Designing a minibinder against the putative ribonuclease YeeF

The target was YeeF, a putative ribonuclease from Flavobacteriales, or possibly one domain of it. The site lay along an exposed strand near its N-terminus and the neighbouring loops.

Target sequence: MKSYRYVVDNGRFVFETDELGRVNKAIMEDVDFSSRARNKDYQQETKTLKDGFPSDAGGHIFRNEWGGPSEQINYFSQNTPENSYGEWYKMEKAVSDFKKANPNVKLKAVMEFNFNGSSKRSTSVDVKIYKNGKIDLSLTKTYDNP

Starting binder, 94 residues: DRDDRSRIKVFPDGSLEVVLPLRTIDGDRDIVDIEYFPESRSFEVRYGDRSVRIEPLDHDRPAPSSSDRDRQLLRELRVIIDYIRRLLGFRPDR

Here is the predicted structure of the unmutated complex.
């Protein structure tokens, strides 16, 4: 099976798929609060398509608030505590709060999704956050998806 | 009626355009325009006010023989259309 690169919003978002058609890498070049797309509810479909647990949420890879695409490609099946109040949520809030306080700083995120075998559910996500091209060590880490 | 037809155009430089009337998950009808660019082996997909560029990841890139190019492109178009339906919010082919 071929691997593809999906370039969205003139390159502000890039999604790459592996040979199983799973999104294994995603890149956001910057946060733009004014570019919010109309949000569509893909939560149940995501859990079905991505081998999700019944307790999972349909999480956004990149928040709709940041301009993340309202497309299935921008969703993964996510542990509900992580989505709602865990380290993933805290990372998302920190990115949003920083951009609101520093609108002229470019916020880039690179996410790499890890899987077990042929499962379409990620076990963890390696996230790198960059502020004007400089890596932010406090937010850059592996986020578990238990 | 005539606006609901799928169309394929082939251009002299080897590019092609496919026009597809598809339905979104919400039931809306969009005309999906897919252009193929042979130099980059990429597709530009346009629908509504949005666009997505789809490119192969070229870890190992053998050039197809010229005799098989059209068949390989048609197979790739089928795969891309299936991905568009699933990944960009259009209904499954039925």
């Amino acid at each position: 099976m071929k691997s593809y690169r999906y370039v969205v919003d003139n390159g502000r978002f890039v999604f790459e798929t592996d040979e199983l058609g799973r999104v294994n890498k995603a890149i956001m070049e910057d946060v733009d609060f004014s570019s919010r797309a109309r949000n569509k509810d893909y939560q149940q479909e995501t859990k079905t398509l991505k081998d999700g647990f019944p307790s999972d949420a349909g999480g956004h890879i990149f928040r709709n608030e940041w301009g993340g695409p309202s497309e299935q490609i921008n969703y993964f099946s996510q542990n509900t505590p992580e989505n709602s109040y865990g380290e993933w949520y805290k990372m998302e809030k920190a990115v949003s709060d920083f951009k609101k306080a520093n609108p002229n700083v470019k916020l880039k995120a690179v996410m790499e999704f890890n899987f077990n075998g042929s499962s379409k559910r990620s076990t963890s996500v390696d996230v790198k956050i960059y502020k004007n091209g400089k890596i932010d060590l406090s937010l850059t880490k592996t986020y578990d998806n238990p | 009626d005539r606006d609901d037809r799928s169309r394929i155009k082939v251009f002299p430089d080897g590019s092609l355009e496919v026009v597809l009337p598809l339905r979104t998950i919400d039931g809306d009808r969009d005309i999906v325009d897919i252009e193929y660019f042979p130099e980059s082996r990429s597709f530009e997909v346009r629908y509504g006010d949005r666009s997505v560029r789809i490119e192969p990841l070229d870890h190992d890139r053998p050039a197809p023989s010229s005799s098989d190019r059209d068949r390989q492109l048609l197979r790739e178009l089928r795969v891309i259309i299936d991905y568009i339906r699933r990944l960009l919010g259009f209904r499954p082919d039925r």

All structures and binding effects here were computed rather than measured, and could be mistaken.

At the start, the binder's fifth strand and the following loop paired backbone to backbone with the target's Ser3, Arg5 and Val7. The binder's helix lay across the target's Tyr4 and Tyr6 and reached the loop from Glu71 to Ile73. Every replacement was made in the binder, on the best design so far.

Trial 1. R41E/I54Y changed two strand residues. Arg41 had sat near the target's like-charged Lys2, and Ile54 had rested against its Tyr4 and Tyr6. One would expect this variant to bind far more weakly than the starting design. It yielded no reliable model of the complex. Glutamate should suit a nearby lysine, so the likelier problem was a bulky tyrosine crowding two target rings, although neither replacement was tried alone.

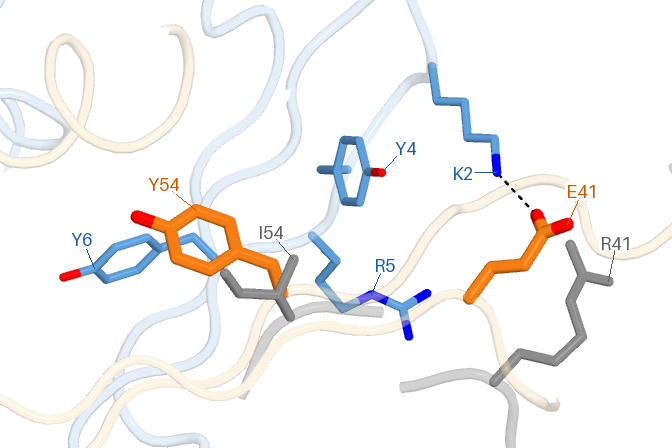
I54Y and R41E are shown by the target's Lys2, Tyr4, Arg5 and Tyr6, with old side chains gray, new ones orange and target residues blue. Each close-up shows one of several predicted models, with close polar atoms joined by dashes; the text follows the consensus of the predictions, so the two can differ.

Trial 2. D26P/R53G altered a loop and the pairing strand. Asp26 had no consistent target contact, while Arg53, near the target's Arg5, had touched Val7 and hydrogen-bonded to its backbone. Predicted affinity was greatly diminished versus the starting design. The binder could not be placed with confidence. Flexible glycine may have loosened the strand, or proline may have distorted the loop.

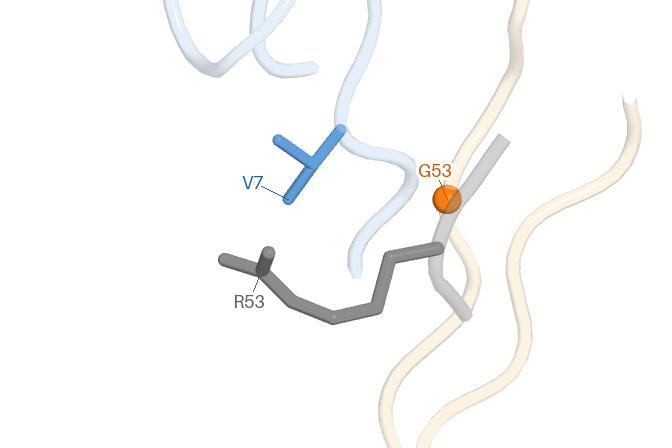
R53G is shown beside the target's Val7.

Trial 3. H59E/Y83M replaced a loop histidine with no lasting target contact and a helix tyrosine lying against the target's Tyr4 and Tyr6. The predicted affinity was greatly improved, and both replacements were carried forward. Met83 kept both tyrosine contacts and added the target's Thr17, while the binder's Arg50 gained a hydrogen bond to the backbone of the target's Ser70. Flexible methionine plausibly fitted among the rings better than tyrosine. Glu59 made no regular contact, but its contribution could not be separated.

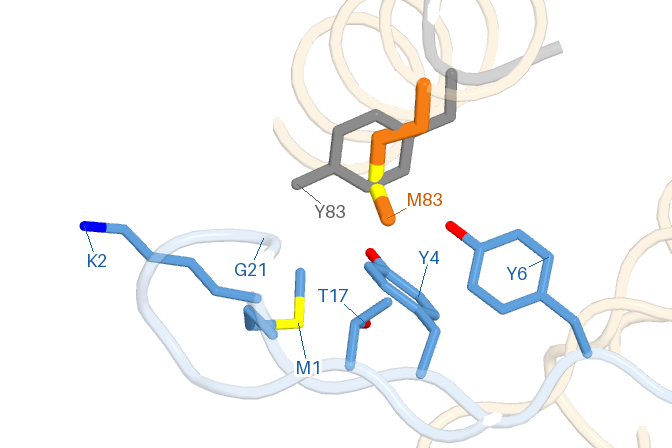
Y83M is shown with target residues including Tyr4, Tyr6 and Thr17.

Trial 4. E76Q/L87K changed two helix positions. Glu76 had by now been touching and hydrogen-bonding to the target's Tyr4. Leu87 had nestled against the target's Tyr6 and Ile73, with backbone hydrogen bonds to Gln72 and Ile73. Modelled recognition of the target was poorer than in the best design so far. Lys87 kept those contacts and added a hydrogen bond to the target's Gly21 backbone, but Gln76 lost hold of Tyr4. That loss, or placing a charge in a hydrophobic patch, may have been the cost.

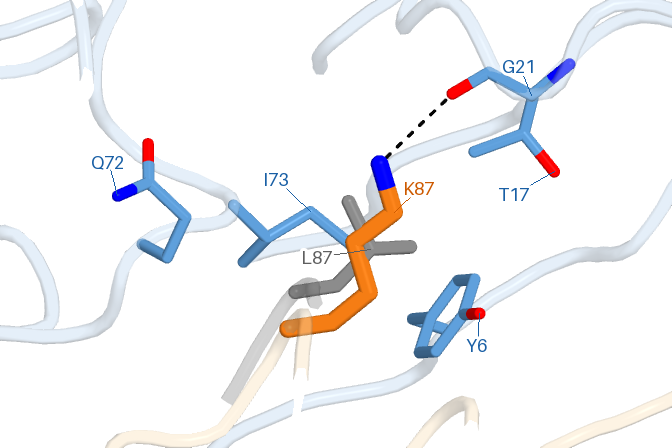
L87K is shown with the target's Tyr6, Thr17, Gly21, Gln72 and Ile73.

Trial 5. L88F replaced a helix leucine that had leaned on the target's Glu71. One would expect this variant to bind more tightly than the best design so far, and it was carried forward. Phe88 reached the target's Tyr6 and Ile73 as well as Glu71. The larger ring probably covered more hydrophobic surface, outweighing the binder's loss of some Arg50 contacts.

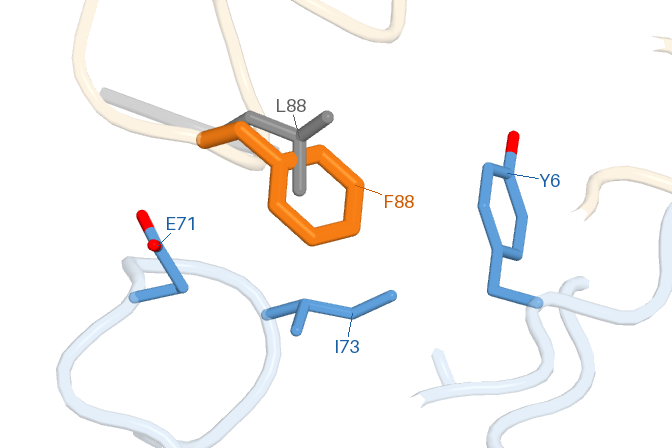
L88F is shown with the target's Tyr6, Glu71 and Ile73.

Trial 6. I25L changed a loop residue that had only grazed the target's Tyr42 and Glu45. Predicted affinity was essentially retained, and the replacement was not adopted. Leu25 sat more fully against both residues, but this peripheral contact apparently added little.

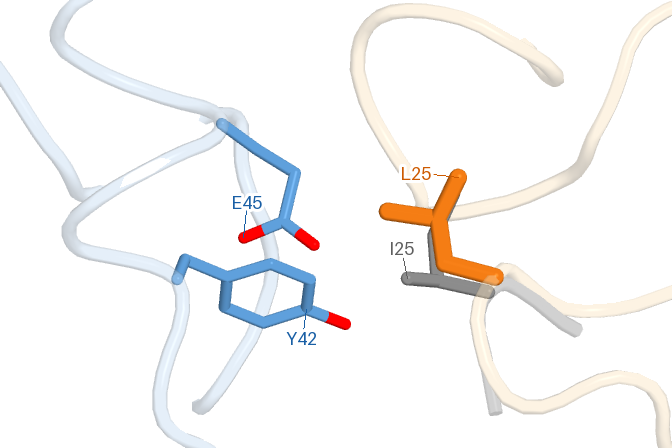
I25L is shown near the target's Tyr42 and Glu45.

Trial 7. R86I/L87I changed neighbours in the helix. Arg86 had brushed the target's Met1, Leu49 and Gln72, while Leu87 had held Tyr6 and the loop at Gln72 and Ile73. The predicted affinity was severely compromised. Ile86 touched Gln72, but Ile87 kept only Tyr6, losing Ile73 and both backbone hydrogen bonds. The binder's Tyr47 also let go of the target's Glu71. Two adjacent beta-branched residues may have disturbed the end of the helix.

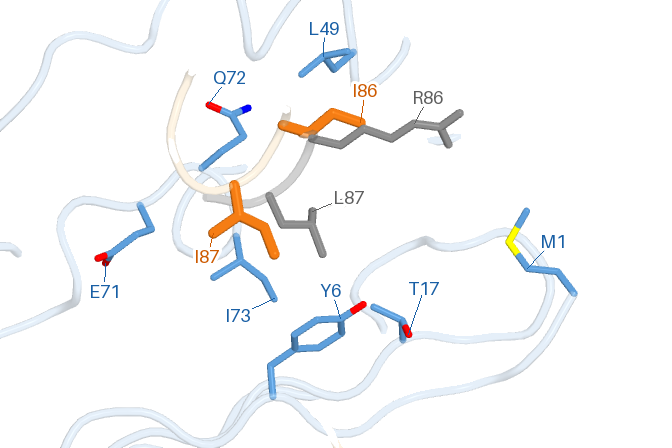
L87I and R86I are shown with target residues including Tyr6, Gln72 and Ile73.

Trial 8. D58G removed a loop side chain that had no persistent target contact. Modelled recognition was about equal to that of the best design so far, which stayed unchanged. Gly58 made no regular contact either, so there was probably little to lose.

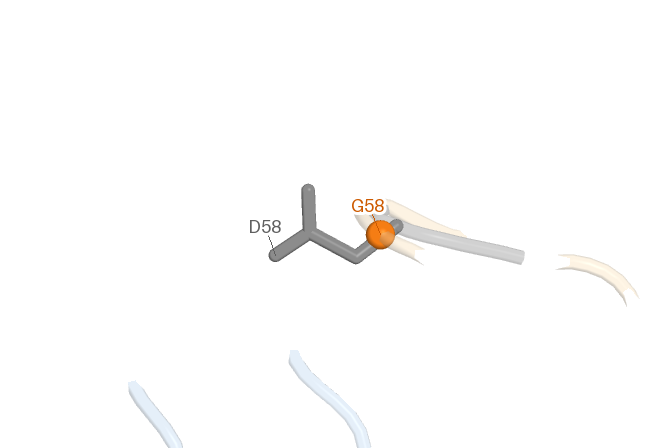
D58G is shown with no target residue close enough to draw.

Trial 9. L22V/L87I combined a change at Leu22, a strand residue without sustained target contact, with another at Leu87, on the target's Tyr6 and Ile73. One would expect this variant to bind far more weakly than the best design so far. Val22 stayed off the target. Ile87 touched both residues but lost the backbone hydrogen bonds, and although the binder's Arg86 gained one to the target's Gln72, Tyr47 again released Glu71. In these surroundings isoleucine seemed to seat the helix poorly, though Val22 might also have affected the fold.

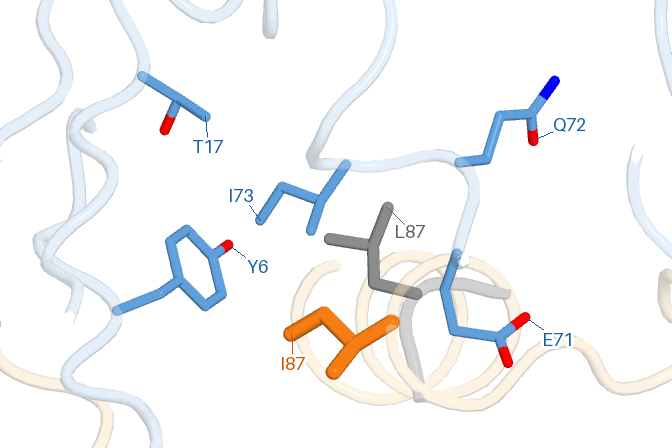
L87I is shown with the target's Tyr6, Thr17, Glu71, Gln72 and Ile73.

Trial 10. R53D/V79E introduced two acids. Arg53 had touched and backbone-paired with the target's Val7, and Val79 had skimmed its Tyr4. Predicted affinity stayed about level, and neither replacement was kept. Asp53 preserved the pairing but not the side-chain contact. Glu79 touched the target's Met1 and Tyr4 and hydrogen-bonded to Tyr4 and the Lys2 backbone, while the binder's Glu76 lost Tyr4. One glutamate may simply have taken over from another.

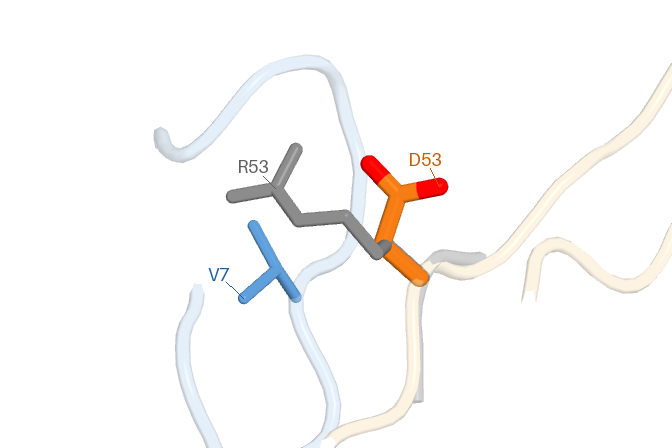
R53D is shown beside the target's Val7.

Trial 11. R50F/R86K replaced Arg50, which had formed a salt bridge with the target's Glu71, and Arg86, which had lightly touched its Met1, Leu49 and Gln72. The predicted affinity was largely unaltered, and the pair was set aside. Phe50 lay against the target's Val8 and Glu71, perhaps making up for the salt bridge with nonpolar contact. Lys86 remained marginal.

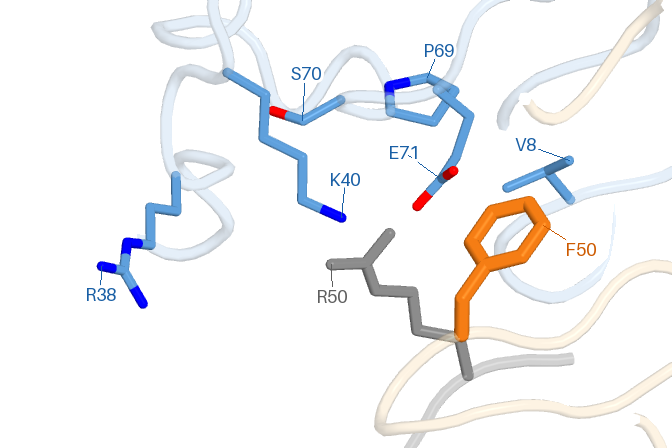
R50F is shown with target residues including Val8, Lys40 and Glu71.

Trial 12. R53Y/E55I changed two residues whose backbones had paired with the target's Val7 and Arg5. Arg53 had also touched Val7, and Glu55 had formed a salt bridge with Arg5. Modelled recognition was poorer than in the best design so far. The backbone bonds survived, but both side-chain interactions disappeared. Hydrophobic groups may have been ill suited to this probably exposed face, though neither could be singled out.

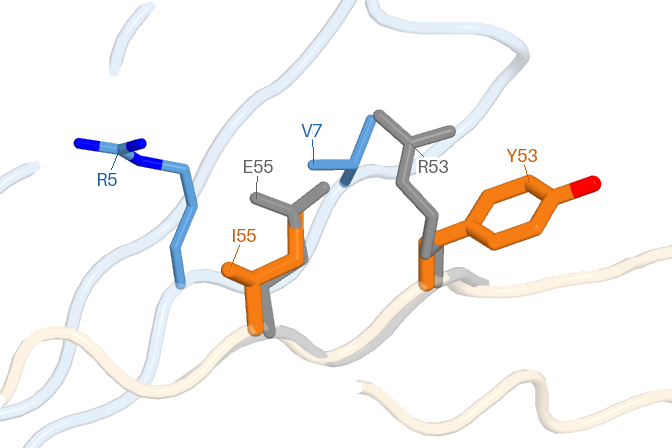
E55I and R53Y are shown opposite the target's Arg5 and Val7.

Trial 13. E55V/L57Q replaced the salt-bridge partner of the target's Arg5, along with Leu57, which had covered its Ser3, Tyr4, Arg5 and Glu16. One would expect this variant to bind far more weakly than the best design so far. Both positions kept their backbone bonds, but Val55 merely touched Arg5, and Gln57 lost Glu16. Farther away, the binder's Tyr47 lost the target's Glu71. Polar glutamine may have been a poor substitute for a well-seated leucine, although the two effects were entangled.

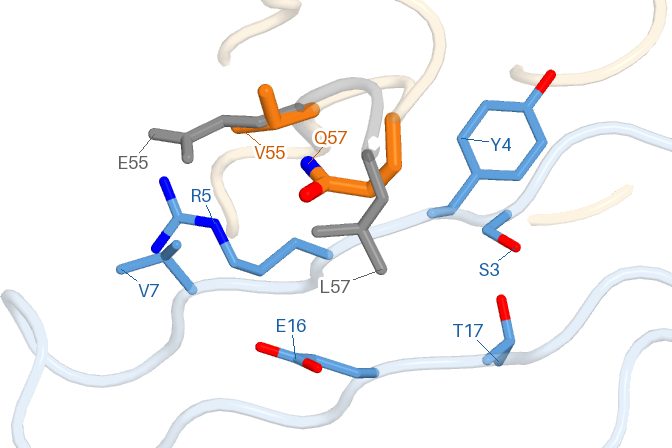
L57Q and E55V are shown with target residues including Ser3, Tyr4, Arg5 and Glu16.

Trial 14. E55W alone replaced the glutamate that had been backbone-paired and salt-bridged to the target's Arg5. Predicted affinity was roughly retained, and the replacement was not adopted. Trp55 kept only the backbone bond. The salt bridge therefore seemed dispensable, and its loss alone was unlikely to explain the previous two trials.

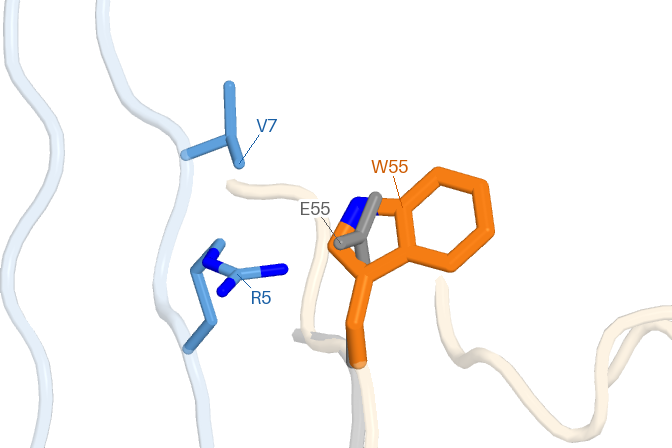
E55W is shown with the target's Arg5 and Val7.

Trial 15. L87M replaced the leucine that had lain on the target's Tyr6 and Ile73 and bonded to the backbone of Gln72 and Ile73. The predicted affinity was severely compromised. Met87 touched Tyr6, Glu71 and Ile73, but both backbone bonds vanished. Hydrophobicity was evidently not enough, and side-chain shape probably governed how the helix met the target's loop.

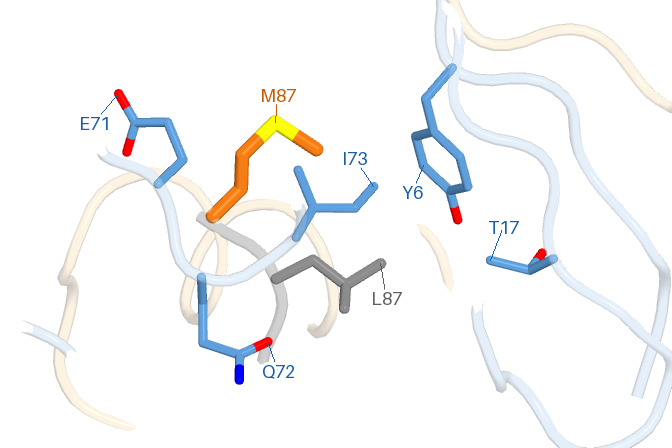
L87M is shown with the target's Tyr6, Thr17, Glu71, Gln72 and Ile73.

Trial 16. I54V/L87I changed two residues that had shared the target's Tyr6, with Ile54 also touching Tyr4 and Leu87 holding Gln72 and Ile73. Modelled recognition was improved over the best design so far, and both replacements were kept. Val54 retained both tyrosines, while Ile87 gave up the backbone bonds but touched the target's Tyr6, Val8 and Ile73. The binder's Tyr47 and Arg50 left the target's Glu71, with Arg50 now salt-bridging to Asp9 and the binder's Ser51 pairing with the Asp9 backbone. Since L87I had fared badly with other partners, the smaller valine may have allowed a shift that accommodated it, though I54V was never tried alone.

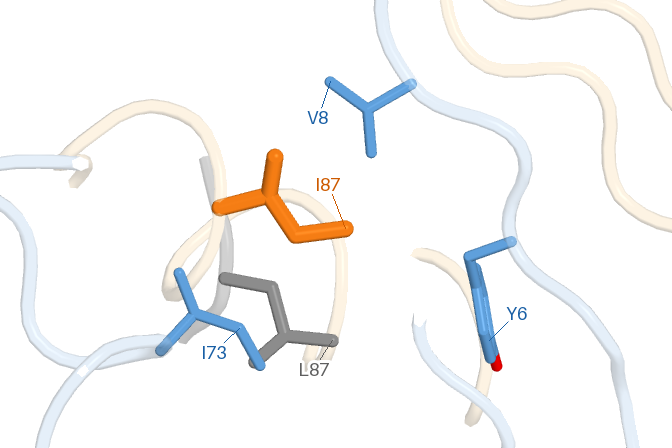
L87I is shown with the target's Tyr6, Val8 and Ile73, with the old binder laid onto the new pose.

The best design overall carried I54V/H59E/Y83M/L87I/L88F. It had a confidently modelled interface and was predicted to bind far better than the starting design.

Final sequence: DRDDRSRIKVFPDGSLEVVLPLRTIDGDRDIVDIEYFPESRSFEVRYGDRSVRVEPLDEDRPAPSSSDRDRQLLRELRVIIDMIRRIFGFRPDR

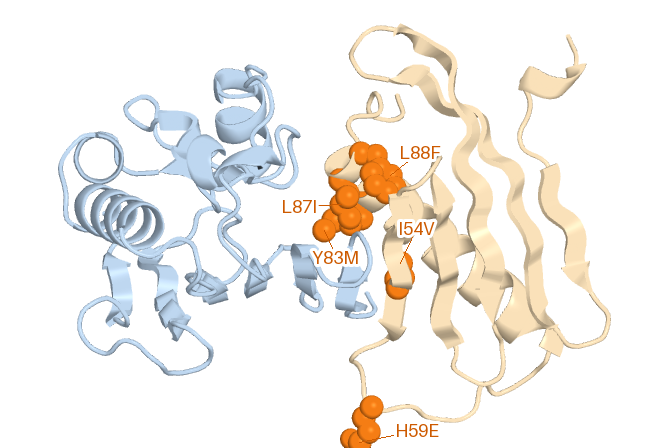
The whole final complex is shown with the target pale blue, the binder pale orange and side chains differing from the start as orange spheres.

For this target, the predictions favored a binder strand pairing with the target's Ser3, Arg5, Val7 and Asp9 through binder positions 57, 55, 53 and 51. Side chains at 53 and 55 had some latitude. Around the target's Tyr4, Tyr6, Val8 and Ile73, they favored closely fitted hydrophobic groups on the binder: valines at 52 and 54, Ile80, flexible Met83, and either leucine at 87 or isoleucine together with Val54. Phenylalanine at 88 helped when introduced, although it was not among the final model's main contacts. At the edges, the binder kept Leu57 against the target's strand, acidic Glu76 facing Lys2 and Tyr4, and basic Arg50 facing Asp9.

The predictions argued most directly against methionine at binder position 87. From paired replacements, they also cautioned against a large ring at 54, glycine at 53, glutamine at 57 or 76, lysine at 87, and isoleucine at 87 while Ile54 remained.